Side-chain changes in a minibinder against a RelE/ParE family toxin

The target is a type II toxin-antitoxin system RelE/ParE family toxin from Lactobacillaceae.

Target sequence: MVYEVVPSNQVRRYLKKLKERPLKQTFVTIIYDLIANTPTAGNQKKGDLAGIYVRSFKYKGTQYRIAYTITTQRLVLLLIAGTHENFYQQLRSYLSENHTLSN

Starting binder sequence: SKEEKLEKLYKKLKKAMKKADPEVTDKTARIFFNAVKGIKTDSQAQNFLLFLEAFFGGDDEESKKKLAKLIKKVKKIQKKAKKVLAQ

In silico complex, binder last:
């Protein structure tokens, strides 16, 4: 069953600012082919990030990641996207500022 | 047939997407068409349009006009695809 996917403003802005068209196309593949169809196949985080999933891929030697949650209403909320560098620090900052999961 | 009608709609979507961005691949056009085919609710339609904006959007007037034309085509194609799938 295909999940509805809702992007955060961070994900929307990140994708819009990408300059390389093939990288944008890879993100679309990850979001619509993998996350929307099989969201539980992502890497499920533990501890203070419990309830969050991460999908990763490589493009031209750089690792990219998308963090998301799955709601009880069959929705996927895309929280942040970016490179692997400082990704989890950025995710924790995002959650702190937006109170998406802790509340 | 249903499959032939859907393939014609896919080709129309691909043509519209390549007019907005010539670098769009056939694979990406197919992924977008499969997403369009799966739209059942207004919420799903709205979220799909947000991804179109992220992919094709820009801040200049030319980009905004290209996106607006693409959105009009996508809405027509989605309505036609919904009718074909209901048969």

All structures here are modeled, and every effect on binding is a prediction drawn from them, not a measurement.

The model suggests that V24→L/F55→Q/G57→E/D59→Q leaves affinity far lower than in the parent sequence, the best design so far. No reliable complex emerges. In the parent, binder F55 rests against target K24, Q25 and V28, and binder D59 forms a salt bridge with target K16. Glutamine offers neither the ring nor the charge, which may explain the loss.

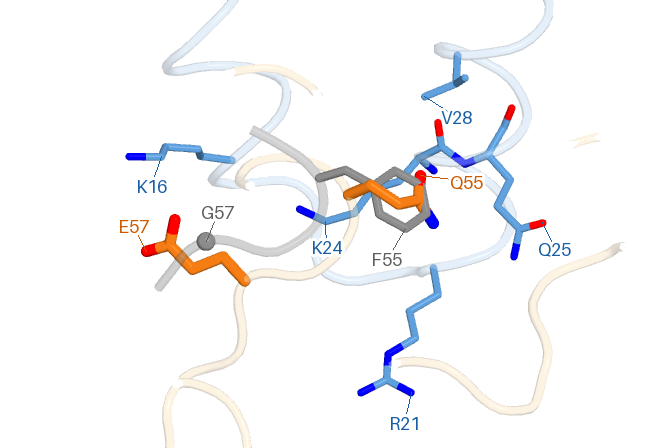
F55→Q and G57→E near target K16, R21, K24, Q25 and V28, with old side chains gray, new ones orange and target residues blue. Only one of the repeated predictions is pictured each time, with dashes for its possible hydrogen bonds; only those that persist from model to model count as bonds in the text.

With F32→V/F55→W, the design ends up a weaker binder in the prediction. Tryptophan keeps the contacts of F55, but the short valine scarcely reaches target V28, against which F32 packed. Poorer coverage of this nonpolar residue is a plausible cause.

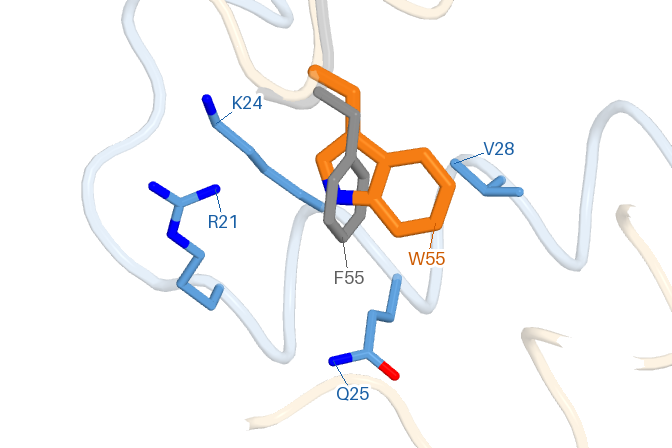
F55→W beside target R21, K24, Q25 and V28.

According to the model, A35→P/L50→N likely diminishes binding. Proline still meets target Y32, but may strain the binder's second helix. Asparagine gains a hydrogen bond to target R12 while giving up leucine's packing on target P7, perhaps a poor exchange.

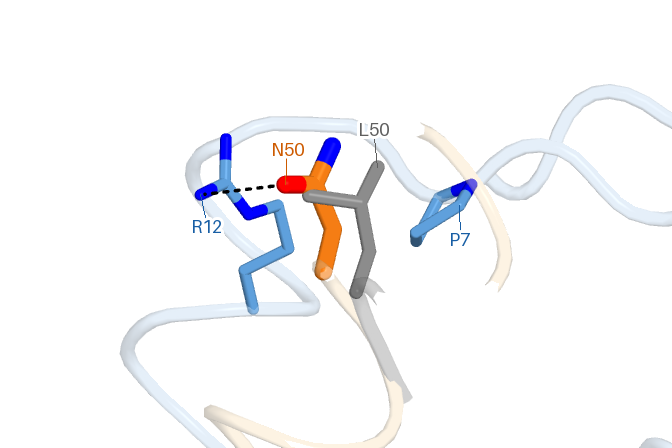
L50→N beside target P7 and R12.

Should F32→L/L67→F be made, recognition of the target is expected to improve. Leucine keeps the contact with target V28, and the neighboring third helix settles differently: binder F48 now meets target Y32, F51 gains target V28 while leaving P7, and A54 moves from target L15 to R12. Leucine may let these side chains fit more closely, although F67, with no steady target contact, could contribute through the fold. Both changes enter the parent sequence.

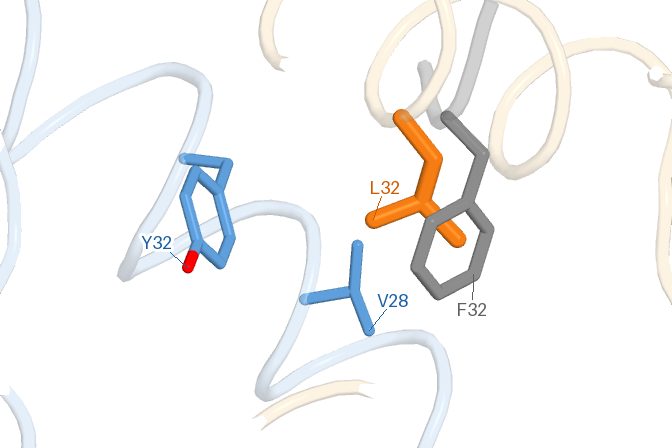
F32→L beside target V28 and Y32.

The model puts the affinity of F51→D/A54→Q/F55→W/G58→Y far below that of the parent. Binder F51 had covered target L15, V28 and Y32, whereas aspartate forms a salt bridge with target R12. The binder shifts, W55 takes over part of that surface and Y58 reaches target R21 and K24, but binder N47 loses target E4 and V6. The new contacts apparently cannot compensate for the disturbed arrangement.

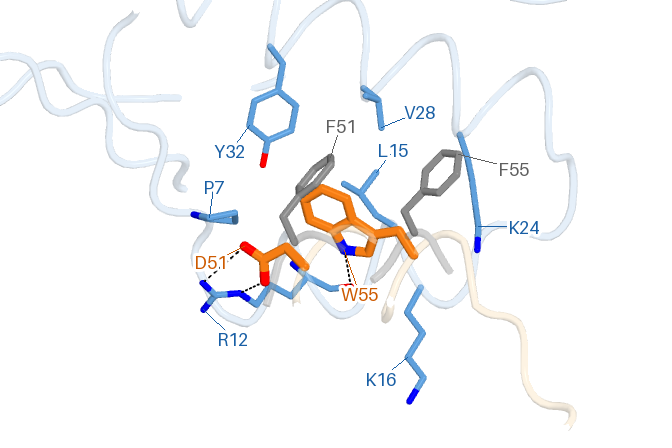
F55→W and F51→D among target P7, R12, L15, K16, K24, V28 and Y32.

Introducing K8→A/F55→H gives a weaker predicted binder. Histidine packs on target K24, Q25 and V28 as phenylalanine did, while its backbone hydrogen bond moves from K24 to R21. Binder position 8 has no steady target contact, and these small differences do not explain the decline.

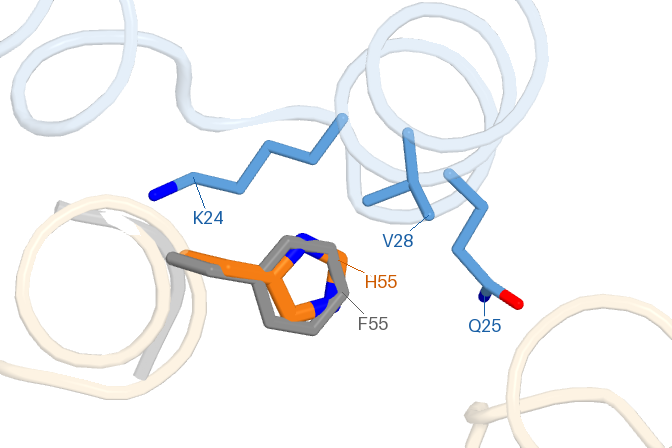
F55→H beside target K24, Q25 and V28.

The prediction for F48→E/L50→Q is that binding likely diminishes sharply. Glutamate still packs on target Y32 and adds a hydrogen bond to it, and glutamine remains against target R12. Both replace hydrophobic side chains, however, so the cost of stripping water from polar groups may outweigh the new bond.

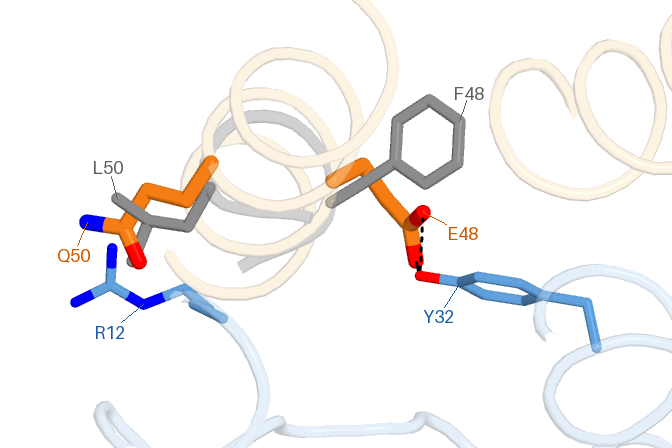
F48→E and L50→Q beside target R12 and Y32.

If L32→Y/E53→H is made, modeled recognition deteriorates greatly. Histidine touches target K16 but loses the salt bridge that binder E53 makes with it in the current parent. Tyrosine still meets target V28, yet binder F51 loses that residue and F55 loses target Q25, suggesting that the larger ring may crowd its neighbors.

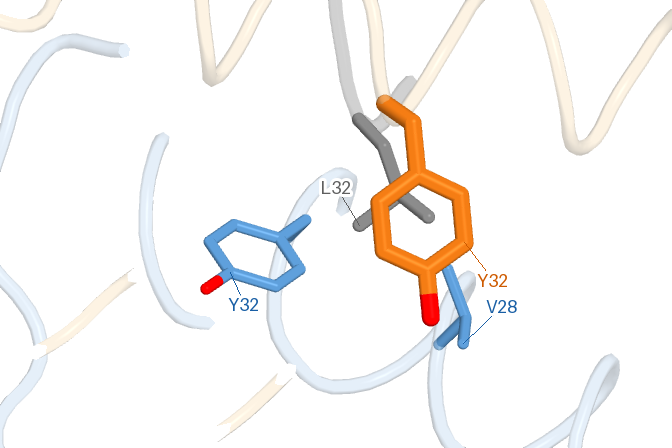
L32→Y beside target V28 and Y32.

The model suggests that E4→K/A54→G leaves affinity about where it was. Binder position 4 makes no steady target contact. Glycine gives up alanine's packing on target R12 and forms a backbone-to-backbone hydrogen bond with target K16, possibly an even trade. The parent is retained.

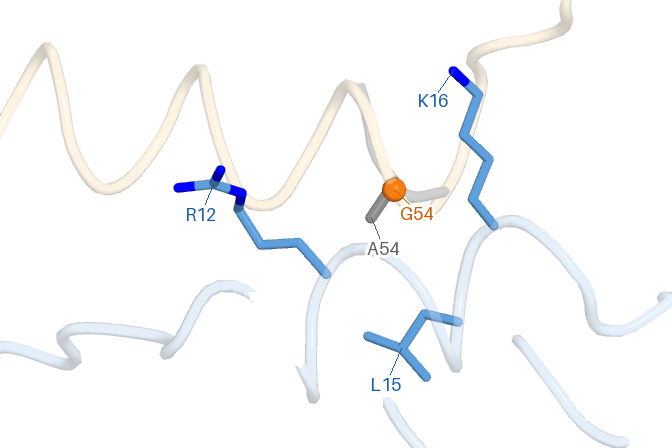
A54→G near target R12, L15 and K16.

Swapping in F51→I/E53→Q yields a design predicted to bind much like the parent, which again stays. Isoleucine keeps target Y32 and exchanges L15 and V28 for P7, while binder L32 also reaches target Y32. Glutamine loses the salt bridge to target K16. Another hydrophobic residue can apparently serve at position 51, and the salt bridge seems dispensable in this setting.

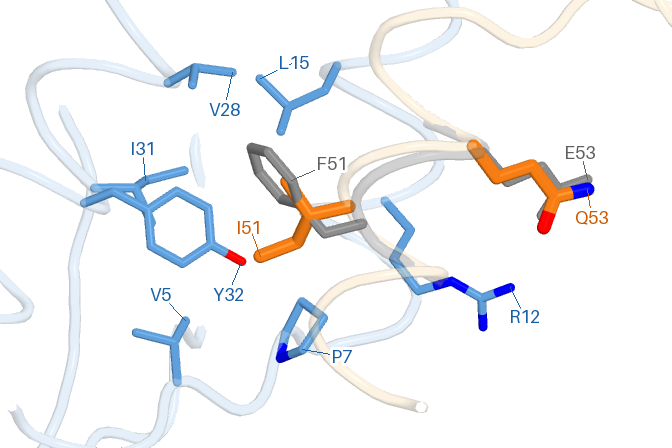
F51→I and E53→Q near target V5, P7, R12, L15, V28, I31 and Y32.

By the model's account, K5→Q/K11→L/F55→H/Q78→R likely enhances binding. Histidine preserves the packing on target K24, Q25 and V28, without the backbone hydrogen bond to K24, and binder E53 gains packing on target K16. The other changes lie in the first and fourth helices, without steady target contact. Since F55→H fared worse alongside K8→A, histidine cannot simply take the credit, and the distant changes may act through the fold. All four are carried into the parent sequence.

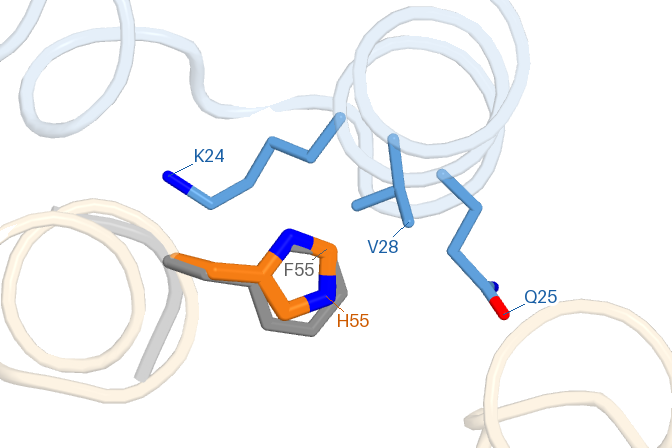
F55→H beside target K24, Q25 and V28.

Should N47→F/F48→I be made, predicted recognition deteriorates severely, and the model finds no dependable placement for the binder. In the parent, binder N47 lies against V6 on a target strand and F48 against target Y32. A bulky ring may not fit at the former position, and isoleucine may not reproduce the aromatic contact at the latter.

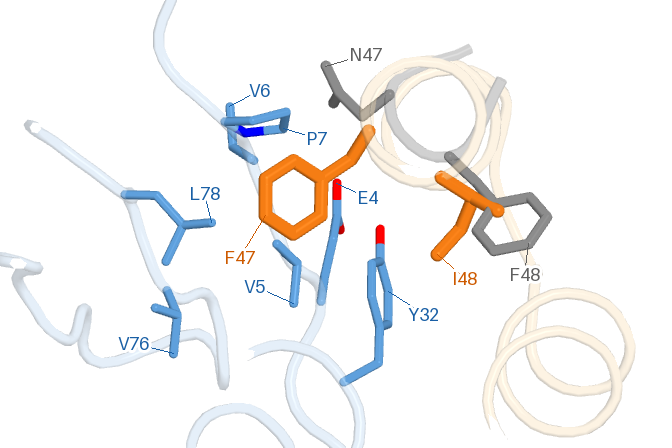
N47→F and F48→I, with the variant laid onto the earlier design's pose, near target E4, V5, V6, P7, Y32, V76 and L78.

The model indicates that L32→I/Q44→N/H55→W/G57→Q leaves affinity much lower than before. Isoleucine and tryptophan keep their predecessors' partners, asparagine hydrogen-bonds to target E4 instead of packing on it, and Q57 makes no steady contact. Elsewhere, binder E23, T28 and F51 lose packing on target R21, V28 and I31, respectively. The altered shapes may unsettle the surrounding fit.

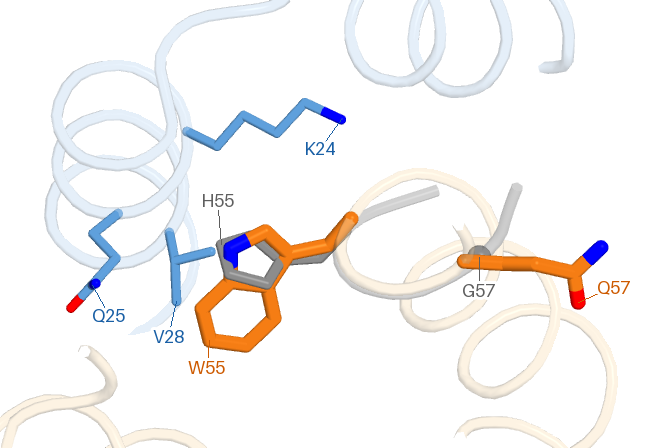
H55→W and G57→Q near target K24, Q25 and V28.

With I31→M/F48→M, the design is expected to be a far weaker binder, and no convincing complex forms. Binder I31 had spanned target V28, T29, Y32 and D33, with F48 also on Y32. Methionine is hydrophobic but flexible, so this patch probably requires a particular shape as well as nonpolar character.

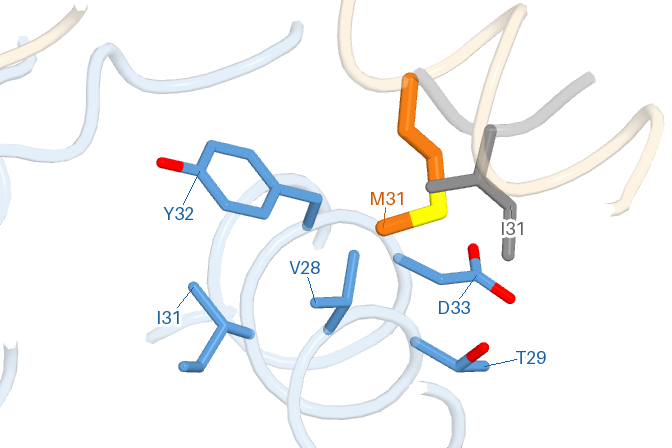
I31→M beside target V28, T29, I31, Y32 and D33.

From the modeling, L32→Y/L50→Y likely diminishes binding substantially. The tyrosine at binder position 32 stays on target V28. The one at 50 extends from target R12 to P7 and K16 and hydrogen-bonds to the R12 backbone. However, binder D21 and E23 lose their packing on target R21, and the D21 salt bridge breaks. The added bulk may buy local contacts at the expense of distant ones.

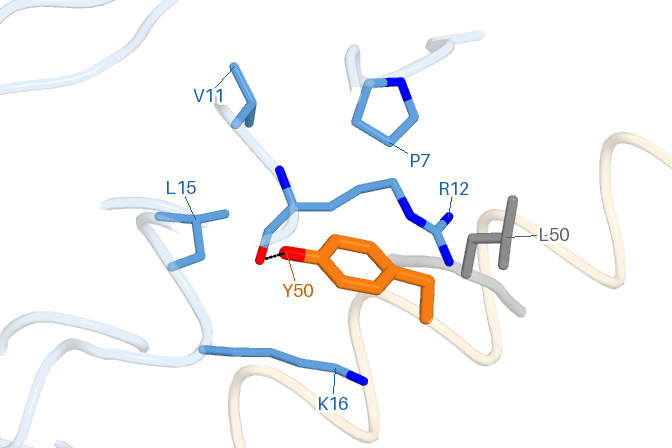
L50→Y beside target P7, V11, R12, L15 and K16.

If D21→H/L32→I/E53→K/H55→F is made, recognition is predicted to fall steeply, leaving no trustworthy pose. Phenylalanine served at position 55 in earlier parents, so the charges are likelier suspects. The variant removes the acidic partners of target R21 and K16 at binder positions 21 and 53, and puts a lysine where it could repel K16.

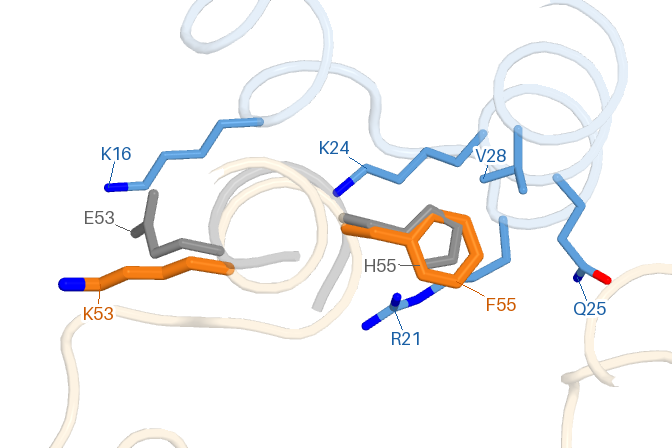
H55→F and E53→K near target K16, R21, K24, Q25 and V28.

The model suggests that E23→D/Q46→E/L50→D/G58→P leaves affinity far below the parent's, again without a reliable complex. Binder E23 had packed on target R21 and made a backbone hydrogen bond to Q25, while L50 packed on target R12. The aspartates offer less nonpolar surface, and proline restricts a loop near target K16. Any of these could contribute, and extra negative charge evidently does not suffice.

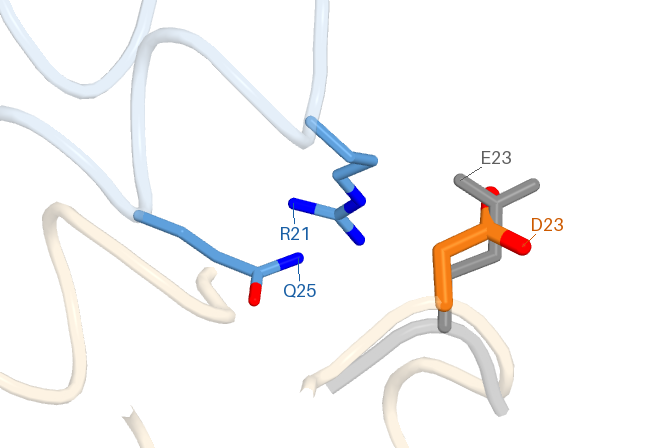
E23→D beside target R21 and Q25.

The best design overall carries K5→Q/K11→L/F32→L/F55→H/L67→F/Q78→R. It is predicted to bind far better than the starting design, and its interface is modeled with confidence.

Final binder sequence: SKEEQLEKLYLKLKKAMKKADPEVTDKTARILFNAVKGIKTDSQAQNFLLFLEAHFGGDDEESKKKFAKLIKKVKKIRKKAKKVLAQ

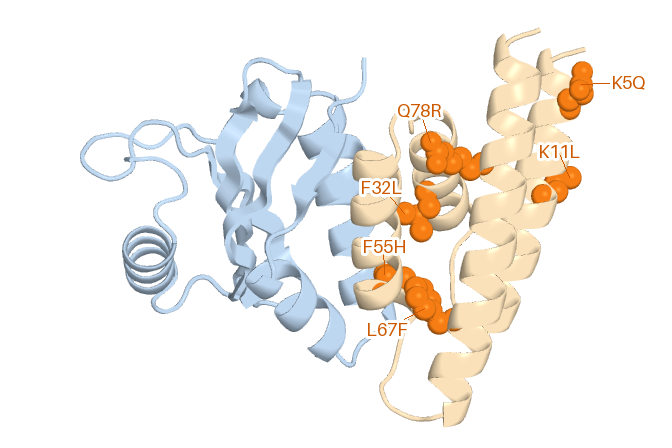
The final complex, with the target pale blue, the binder pale orange and side chains that differ from the start shown as orange spheres.

Because changes always came in groups, preferences at individual positions remain inferences. The predictions favor a closely fitted hydrophobic center over target L15, V28, I31 and Y32, supplied by binder I31, L32, A35, F48 and F51. Position 51 appears to accept isoleucine, whereas every variant replacing F48 fares much worse. Leucine is favored at position 32 and at position 50, against target R12, with a small residue at 54. Position 55 suits a single ring, histidine or phenylalanine, over target K24, Q25 and V28.

Around this center, the predictions favor acidic binder residues D21 and E23 near target R21, and E53 and D59 near target K16, although E53 may be replaced by neutral glutamine. Binder T25 and T28 hydrogen-bond to target Q25, while Q44 and N47 meet the target strand at E4 and V6. The predictions disfavor polar or charged replacements at 48, 50 and 51, tyrosine at 32 or 50, tryptophan at 55 and a positive charge facing target K16, even where such changes add a hydrogen bond or salt bridge.